# Side-chain replacements in a minibinder against TsaB

The target was TsaB, the type 1 dimerization subunit of the tRNA (adenosine(37)-N6)-threonylcarbamoyltransferase complex, from the Terrabacteria group.

Target sequence: MDHAPMEQAAVLLAIDTSSAQAGIALRSGERVASLAWHAGRSHTVSLLPQIHRLLELQDHSVSALTGLAIALGPGAFTGLRVGLSVAKGLSFALDLPLVGVSTLEATALPFLGPDRITVAAVAAGRGRLVWASYEPGVDDAPLAVTAPRNATPRELLDALASLDRPSVIVGEVPSDLDREIAARAGAAVVPTLLGWRRPEALLALAGVRLDAGKADDPANLEPIYLGRDG

Starting minibinder sequence: MNPEAFILLFVFVAEFIDSDEELEDFVKSFLRFLKRTGADSVLENIPDIEKLSAREILELFKKDSKYFEEAFRRRRRR

Backbone model:
Amino acid sequence: MDHAPMEQAAVLLAIDTSSAQAGIALRSGERVASLAWHAGRSHTVSLLPQIHRLLELQDHSVSALTGLAIALGPGAFTGLRVGLSVAKGLSFALDLPLVGVSTLEATALPFLGPDRITVAAVAAGRGRLVWASYEPGVDDAPLAVTAPRNATPRELLDALASLDRPSVIVGEVPSDLDREIAARAGAAVVPTLLGWRRPEALLALAGVRLDAGKADDPANLEPIYLGRDG
Amino acid sequence: MNPEAFILLFVFVAEFIDSDEELEDFVKSFLRFLKRTGADSVLENIPDIEKLSAREILELFKKDSKYFEEAFRRRRRR
């Protein structure tokens, strides 16, 4: 039972550098602000300035932060490590709890529904992807139906063909796969512009754990990497 | 708040920087961040930092960060 309520209003920052499209979100009470930008390979240069800009949008200093969420992956290897390094550094410098979040869960979350399977995919390099499927669980949290796996686009198509339930596919899906999926009855692809990962989803997933005092140990957090063998 | 621990943030990120040009840009971004957030007291013990190259700044920060890195690892082991 926390007995210092008015001195520690939650100010939570989420960081997602799991792809070239970087995203951050800041929640202060009921107010939410977010930024997304194409960082390319330059997450190192752009991330801190954008964090500061986001804090300014809500009239906060960096010392006002009370918790952190970080995208752990799967995703772009170098970007994940840069984001995690910034999050760990902030956690240590400001003595903040830190929660790691699956990029697949964050991708699926806005598209969960009781009448379908939501398939999230992220790029894994060399034409491959990592995907998982979800349905709503307790309190509408993502509940895995198919655990994350590294696959070719054809392997994903074959897995979708064996689904006997309506499905929605979201995330970093190669454009040539969009048309093949759209030709299948009962499957739909979220258009790329509408399916970009929302950093607010990281806040939603991490906030439950942050509110419960169940943060991760920052020193033990590592990016999730699923190679061909996983 | 431990402003000196922002040096550890710098060292963590710099590990992933391969070119001098990117390192120079990151140094500028980091120093600006410290100033804008009010954490630039960590720089008070580095005279003439503007005269140092990005590589020289990295080496200074690596040297200064070892104490904080050990404290971070001890916190982890608890």
């Amino acid at each position: 039972m926390d007995h210092a309520p008015m001195e520690q209003a939650a100010v939570l920052l989420a960081i997602d550098t799991s792809s070239a499209q970087a995203g951050i979100a800041l929640r202060s009470g009921e107010r939410v602000a977010s930024l997304a930008w194409h960082a390319g390979r330059s997450h190192t240069v752009s991330l801190l300035p954008q964090i500061h800009r986001l804090l300014e949008l809500q009239d906060h200093s960096v010392s006002a932060l009370t918790g952190l969420a970080i995208a752990l992956g799967p995703g772009a290897f170098t970007g994940l490590r840069v984001g995690l390094s910034v999050a760990k550094g902030l956690s240590f410098a400001l003595d903040l709890p830190l929660v790691g979040v699956s990029t697949l869960e964050a991708t699926a979350l806005p598209f969960l529904g009781p009448d379908r399977i939501t398939v999230a995919a992220v790029a894994a390099g060399r034409g491959r992807l990592v995907w998982a499927s979800y349905e709503p669980g307790v309190d509408d949290a993502p509940l895995a139906v198919t655990a994350p796996r590294n696959a070719t686009p054809r392997e994903l198509l074959d897995a979708l063909a064996s689904l006997d339930r309506p499905s929605v596919i979201v995330g970093e899906v190669p454009s040539d796969l969009d048309r093949e999926i759209a030709a299948r009855a009962g499957a739909a692809v979220v258009p790329t512009l509408l399916g970009w990962r929302r950093p607010e989803a990281l806040l939603a997933l991490a906030g439950v754990r942050l509110d419960a005092g169940k943060a991760d140990d920052p020193a033990n957090l590592e990016p999730i990497y699923l190679g061909r063998d996983g | 708040m431990n402003p000196e621990a922002f040096i550890l943030l710098f060292v963590f990120v710099a590990e992933f920087i391969d070119s001098d040009e990117e390192l120079e840009d990151f140094v500028k971004s980091f120093l600006r961040f410290l100033k804008r957030t009010g954490a630039d007291s960590v720089l008070e013990n580095i005279p003439d930092i503007e005269k140092l190259s990005a590589r020289e700044i990295l080496e200074l920060f690596k040297k200064d960060s070892k104490y904080f890195e050990e404290a971070f690892r001890r916190r982890r082991r608890r």

Binding was never measured; all structures and outcomes described here were computational predictions.

## 1. Variant A5S/L8M

The starting design served as the first reference. A5S/L8M altered the binder's first helix, where Ala5 lay against target Phe92 and Ala93, and Leu8 against Phe92. The pair was predicted to be strongly deleterious and was discarded. No reliable binding pose emerged. A serine hydroxyl may have suited this nonpolar patch poorly, although its effect could not be separated from that of Met8.

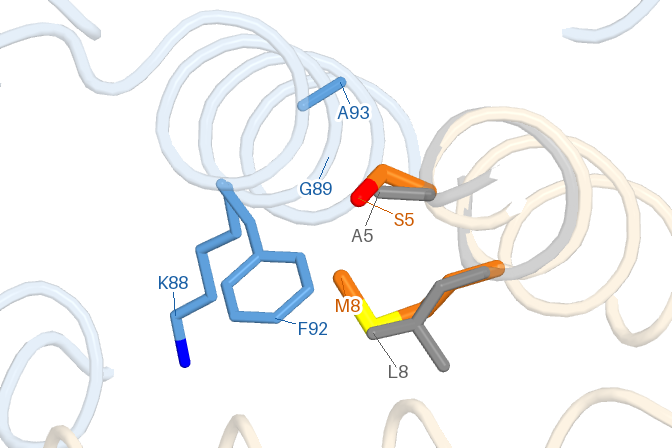
A5S/L8M beside target Lys88, Gly89, Phe92 and Ala93, with old side chains in gray, new ones in orange and target residues in blue. The close-ups each come from a single predicted structure, whose polar contacts are dashed; only those that persist from model to model count as bonds in the text.

## 2. Variant F16L

Binder Phe16, also in the first helix, contacted target Arg81 and Val82. Its replacement by leucine was predicted to be beneficial, and F16L entered the reference. Leu16 kept the same partners, suggesting that a smaller, branched side chain fitted better than a ring against the valine and the aliphatic stem of the arginine.

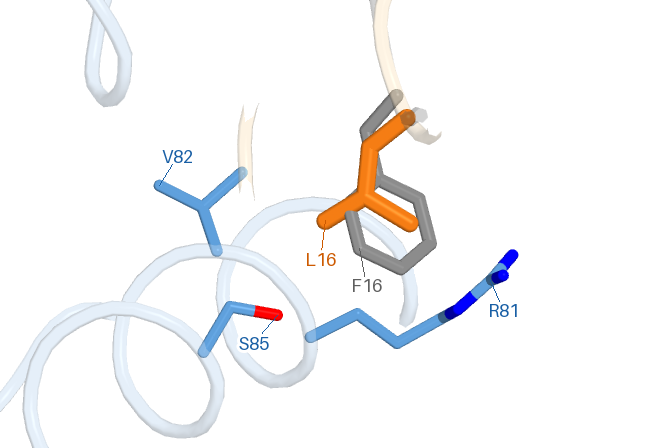
F16L with target Arg81, Val82 and Ser85.

## 3. Variant A5L/V13T

A5L/V13T enlarged binder Ala5, which faced target Phe92 and Ala93, and put a hydroxyl at Val13, which met target Thr44 and Ser85. The combination was predicted to be strongly deleterious and was not retained. The binder shifted: Leu5 reached target Val62 and Leu94, Thr13 kept only Thr44, and binder Phe6 left target Ala93 and gained His52. Leucine may have been too bulky for the original seating, though the added polarity could also have contributed.

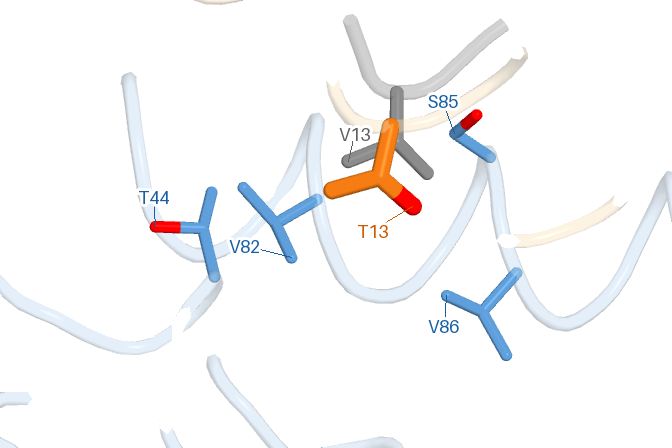
V13T with target Thr44, Val82, Ser85 and Val86.

## 4. Variant F6W/S29A

F6W/S29A spanned two binder helices. Phe6, in the first, rested on target Ala93; Ser29, in the second, touched target Pro49 and hydrogen-bonded to the backbone of Val45. The predicted effect was strongly deleterious, so the reference stood. Trp6 spread across target Val62, Leu90, Ala93 and Leu94, while Ala29 kept only Pro49. The lost hydrogen bond or the bulk of the indole may have outweighed the broader packing.

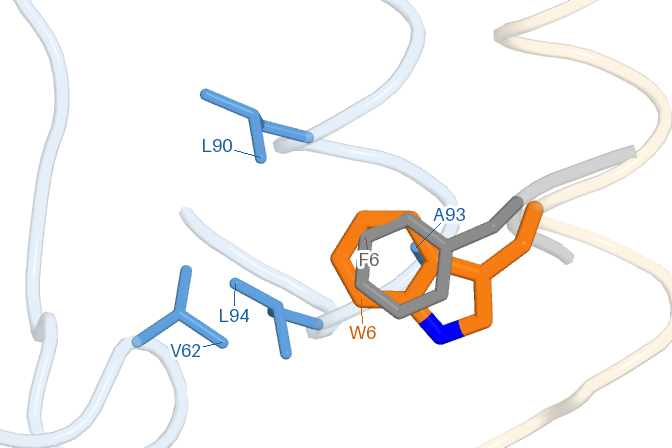
F6W with target Val62, Leu90, Ala93 and Leu94.

## 5. Variant D25L/R36Q

D25L/R36Q removed opposite charges from the binder's second helix, where Asp25 adjoined target Val45 and Arg36 adjoined target His52. This variant was predicted to be neutral and was not adopted. Leu25 and Gln36 preserved those contacts, suggesting that neither charge was essential, although opposing effects could have cancelled.

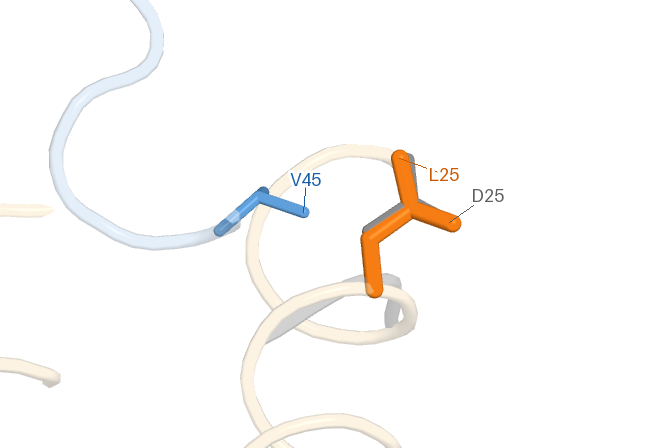
D25L beside target Val45.

## 6. Variant F12V/S29A

Binder Phe12, in the first helix, covered target Ser85, Lys88 and Gly89, while binder Ser29 engaged target Val45 and Pro49. Shrinking both through F12V/S29A was predicted to be deleterious, leaving the reference unchanged. Val12 only grazed Ser85, and Ala29 again lacked the hydrogen bond. Binder Leu9 and Val13 also lost target Leu90 and Ser85, respectively. The recurrence of S29A cast suspicion on the missing hydroxyl, but sparser packing was equally plausible.

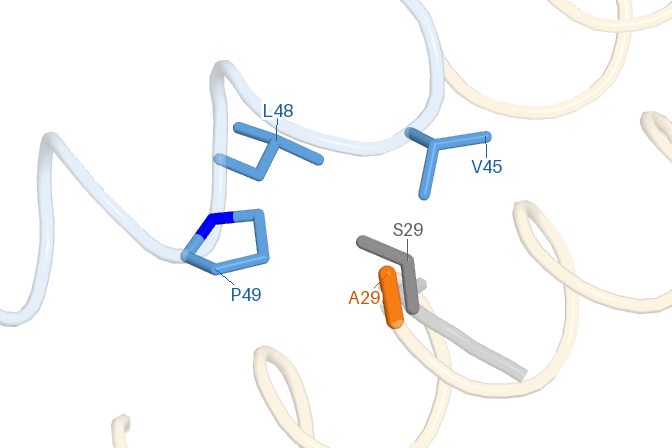
S29A with target Val45, Leu48 and Pro49.

## 7. Variant L16M

L16M returned to binder Leu16, which sat against target Arg81 and Val82. The replacement was predicted to be strongly deleterious, and leucine was kept. Met16 touched the same residues, and binder Arg76 gained a salt bridge to target Asp95, so the contacts did not explain the result. The site may have preferred leucine's compact shape to a longer, more flexible chain.

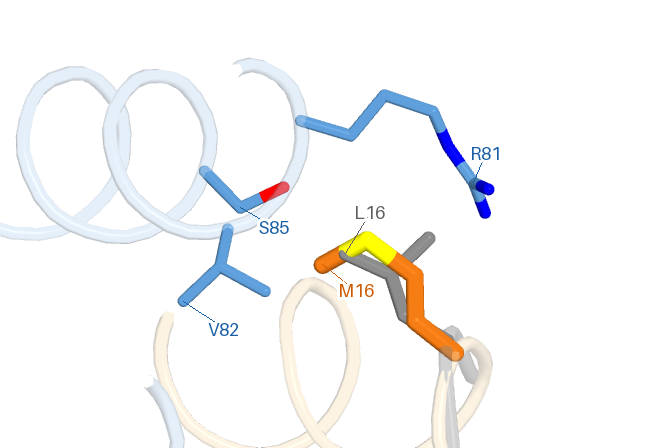
L16M with target Arg81, Val82 and Ser85.

## 8. Variant F33I/R76K

F33I/R76K changed binder Phe33, which met target Leu48 and His52 from the second helix, and Arg76, which had no persistent target contact in the fourth. Together they were predicted to be strongly deleterious and were dropped. The binder could no longer be placed reliably. Loss of the ring seemed the likelier cause, since isoleucine has less reach, but neither replacement was tested alone.

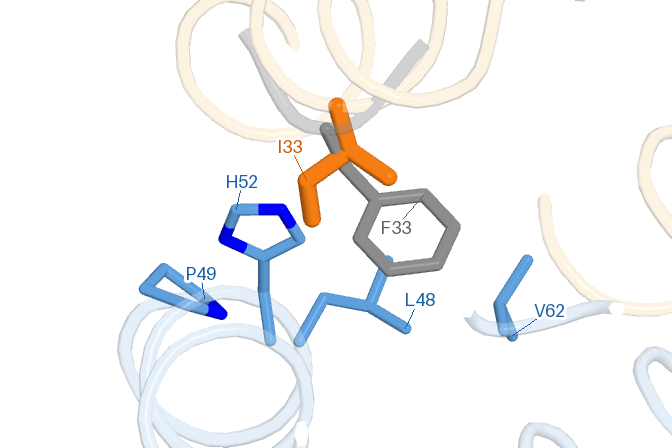
F33I, superposed on the earlier design's pose, with target Leu48, Pro49, His52 and Val62.

## 9. Variant N2E

Asn2, in the binder's N-terminal loop, made only marginal contact with target Ala93 in the reference. N2E was predicted to be deleterious, and asparagine remained. Glu2 brushed Ala93 just as lightly, leaving no evident explanation in the contacts.

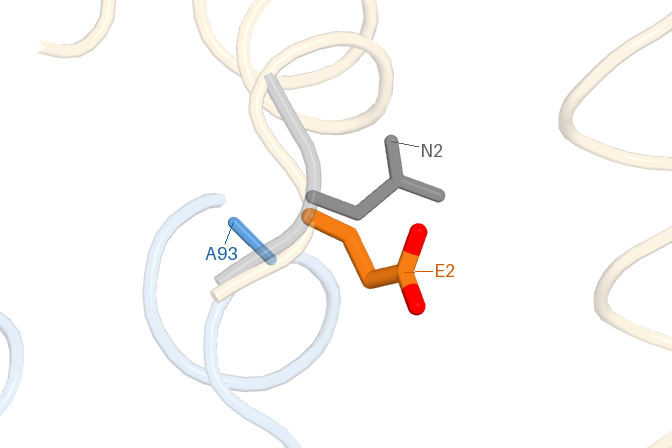
N2E beside target Ala93.

## 10. Variant A5I/E22K

A5I/E22K affected binder Ala5, next to target Phe92 and Ala93, and Glu22, which hydrogen-bonded to target Thr44 from the second helix. Predicted to be strongly deleterious, the variant was set aside. It yielded no dependable pose. Isoleucine may have crowded the first helix, or lysine may have failed to replace glutamate as a hydrogen-bond acceptor.

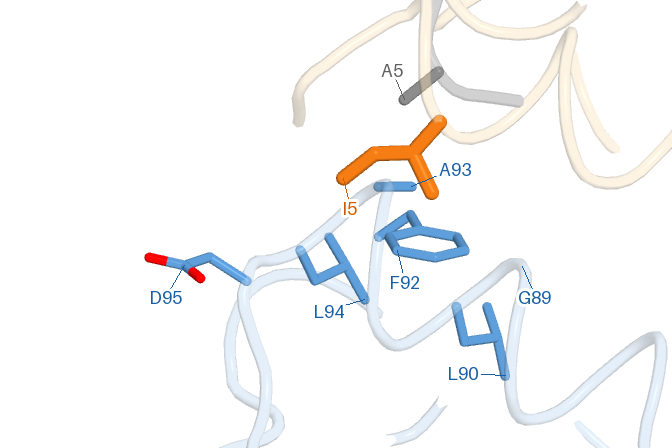
A5I, superposed on the earlier design's pose, with target Gly89, Leu90, Phe92, Ala93, Leu94 and Asp95.

## 11. Variant L9Q/L58Y

Leu9, in the binder's first helix, nestled against target Leu48, Gly89 and Leu90, whereas Leu58, in the fourth, had no consistent target partner. L9Q/L58Y was predicted to be strongly deleterious and went no further. The binder's placement became uncertain. A polar amide probably suited the hydrophobic site poorly, although Tyr58 might also have disturbed the binder's fold.

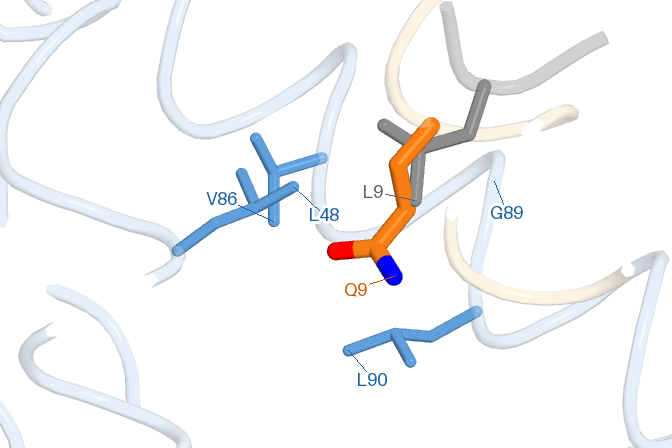
L9Q with target Leu48, Val86, Gly89 and Leu90.

## 12. Variant L9T/I17E

L9T/I17E replaced binder Leu9, on target Leu48, Gly89 and Leu90, and the loop residue Ile17, on target Thr44. The outcome was predicted to be strongly deleterious, and neither was kept. In a shifted pose, Thr9 contacted target Leu48, Val86 and Gly89 and hydrogen-bonded to the Leu90 backbone, while Glu17 scarcely reached Thr44. Binder Ala5 and Phe6 both left target Ala93. The new hydrogen bond apparently could not offset the loss of hydrophobic bulk at one or both positions.

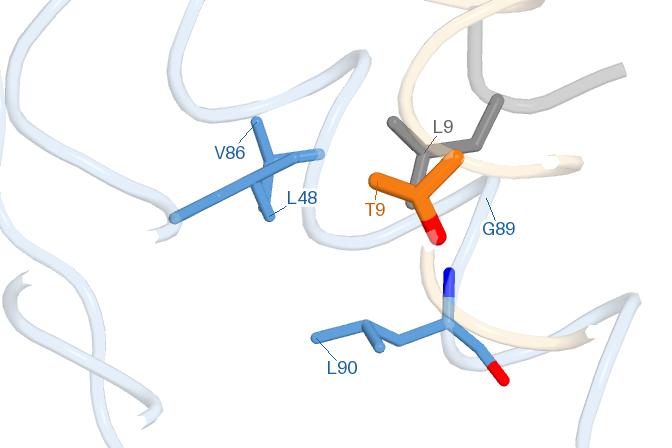
L9T with target Leu48, Val86, Gly89 and Leu90.

## 13. Variant D25F

D25F placed a ring at binder Asp25, the neighbor of target Val45. This single replacement was predicted to be strongly deleterious, so aspartate stayed. No convincing pose was obtained. Because leucine had been tolerated here alongside R36Q, the size or shape of the ring was a likelier cause than the loss of charge.

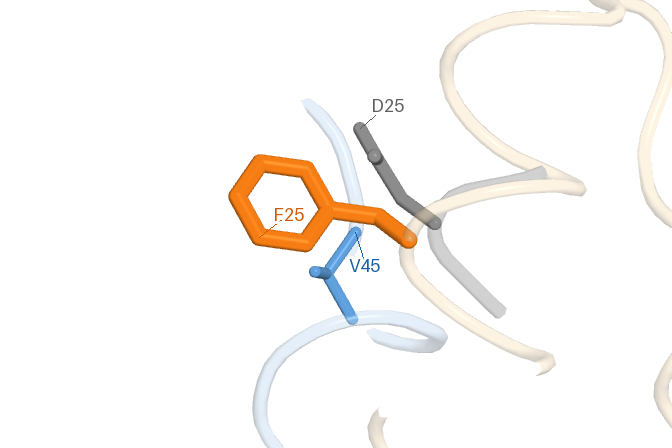
D25F beside target Val45.

## 14. Variant L9M/F12L

L9M/F12L changed successive turns of the binder's first helix: Leu9 contacted target Leu48, Gly89 and Leu90, and Phe12 contacted target Ser85, Lys88 and Gly89. The pair was predicted to be beneficial and joined F16L in the reference.

Met9 lay against target Leu48, Val86 and Gly89, while Leu12 retained only Ser85. Elsewhere, binder Phe6 gained target Leu90 and binder Arg36 formed a salt bridge with target Glu56, although binder Val13 lost target Ser85. Unlike glutamine or threonine, methionine kept position 9 nonpolar, and leucine offered more reach at position 12 than valine had. Together they may have seated the helix better, but their individual contributions remained unresolved.

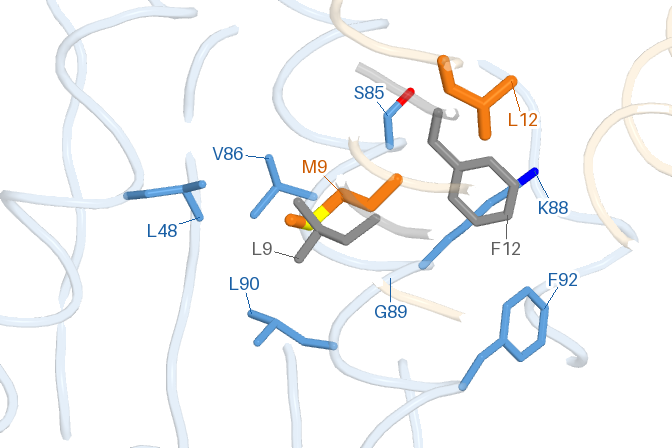
L9M/F12L with target Leu48, Ser85, Val86, Lys88, Gly89, Leu90 and Phe92.

## 15. Variant F72Y

F72Y added a hydroxyl to Phe72, in the binder's fourth helix, which had no stable target contact in this reference. The change was predicted to be neutral and was not carried forward. Tyr72 hydrogen-bonded to target Lys88, and binder Arg76 contacted target Ala219 and bonded to its backbone. These polar interactions may have done little more than replace bonds to water.

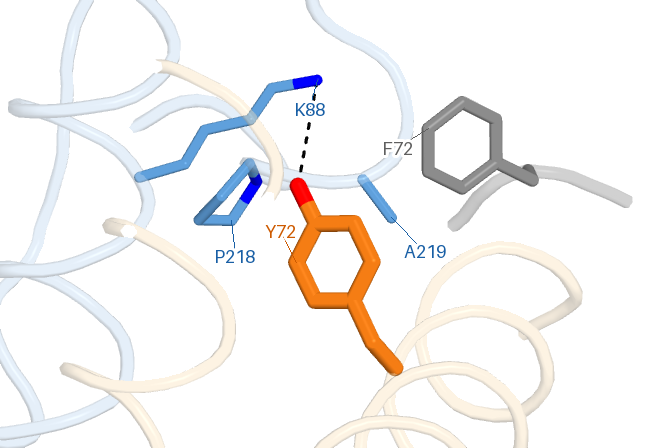
F72Y with target Lys88, Pro218 and Ala219, the old binder being superposed on the new pose.

## 16. Variant F6D/E22N

Binder Phe6 now lay across target Gly89, Leu90 and Ala93, and binder Glu22 hydrogen-bonded to target Ser42 and Thr44. Their replacement in F6D/E22N was predicted to be strongly deleterious, and the reference was retained. The complex had no well-defined arrangement. A carboxylate on a nonpolar surface was probably costly, and the shorter Asn22 may also have fallen short of the target hydroxyls.

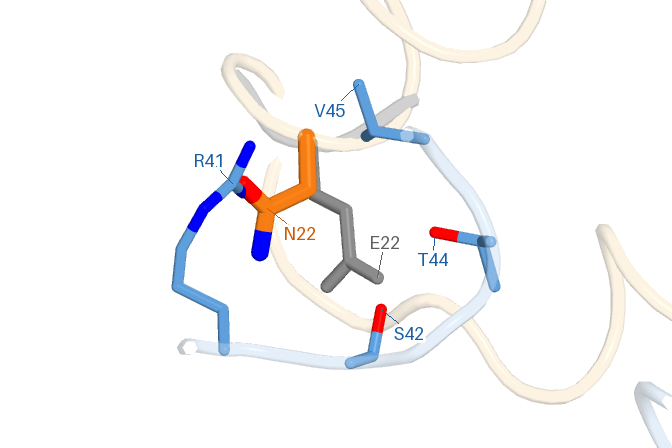
E22N, superposed on the earlier design's pose, with target Arg41, Ser42, Thr44 and Val45.

## 17. Variant A5G/A39F

A5G/A39F trimmed binder Ala5, which touched target Phe92 and Ala93, and enlarged Ala39, a third-helix residue with no regular target contact. This combination was predicted to be beneficial and became the reference.

Gly5 only skimmed target Gly89, Phe92 and Ala93, whereas Phe39 reached target Val62 and Leu94. Binder Met1 gained a backbone hydrogen bond to target Asp95, and binder Asn2 packed against target Phe92 and bonded to its backbone. The salt bridge from binder Arg36 to target Glu56 disappeared. Glycine may have let the N-terminus approach more closely while the ring extended the hydrophobic interface, but neither could be credited alone.

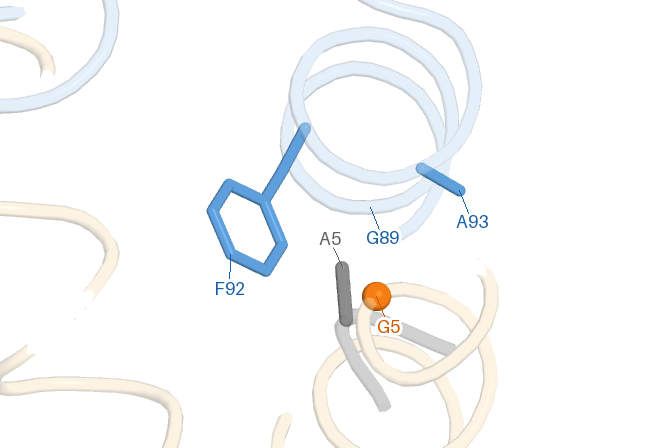
A5G with target Gly89, Phe92 and Ala93.

## 18. Variant F33D

F33D introduced a charge at binder Phe33, which rested on target Leu48 and His52. It was predicted to be strongly deleterious, and phenylalanine was kept. Asp33 touched target Pro49 and His52 but not Leu48, while binder Asp25 and Ser29 lost their packing against target Val45 and Pro49, respectively. Binder Arg36 regained its salt bridge to target Glu56, apparently without compensating. This isolated replacement suggested that the ring's hydrophobic contact helped anchor the second helix.

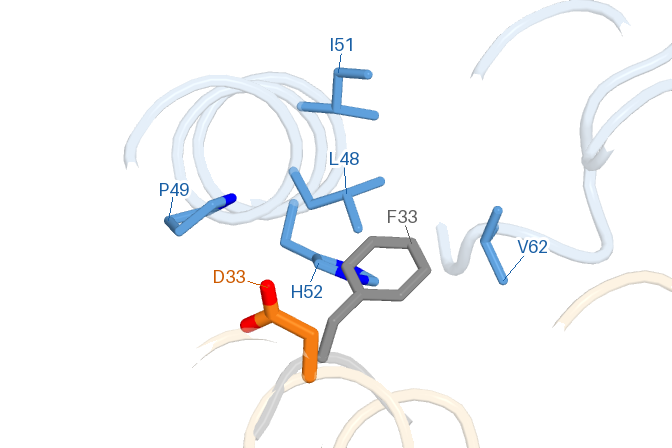
F33D with target Leu48, Pro49, Ile51, His52 and Val62.

## The final design and the target's preferences

The best design was variant 17, which carried A5G/L9M/F12L/F16L/A39F. Relative to the start, this set was predicted to be strongly beneficial, and its interface was modelled with confidence.

Final sequence: MNPEGFILMFVLVAELIDSDEELEDFVKSFLRFLKRTGFDSVLENIPDIEKLSAREILELFKKDSKYFEEAFRRRRRR

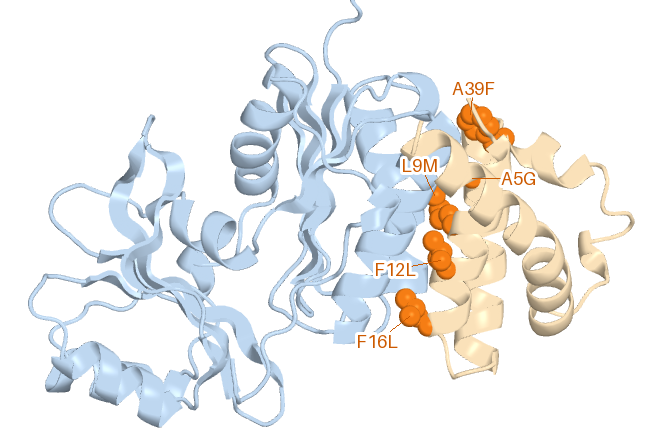
The whole final complex, with the target in pale blue, the binder in pale orange and side chains that differ from the start as orange spheres.

The predictions favored a largely hydrophobic binder face with closely matched side-chain sizes. In the first helix, Met9 lay on target Leu48, Val86, Gly89 and Leu90, flanked by Phe6 on target Ala93, Leu12 on Ser85 and Val13 on Thr44. At binder position 16, facing target Arg81 and Val82, leucine was preferred to both phenylalanine and methionine; F16L was the only gain isolated in a single replacement. Position 5 appeared to need glycine or alanine. Binder Phe33 covered target Leu48 and His52, and Phe39 extended the packing to target Val62 and Leu94.

Around this core, the final design held hydrogen bonds from binder Glu22 to target Thr44, from Ser29 to the target Val45 backbone, and from Asn2 to target Phe92, Ala93 and Asp95. Binder positions 25, 36 and 72 accepted leucine, glutamine and tyrosine, respectively, without predicted gain.

The predictions disfavored aspartate at binder position 33, phenylalanine at 25 and glutamate at 2. Less directly, paired replacements argued against bulk or polarity at 5, tryptophan at 6, valine at 12, polar residues at 6, 9, 13 and 17, and giving up Glu22 or Ser29. Overall, they favored nonpolar side chains of the appropriate shape over simply adding bulk or hydrogen bonds.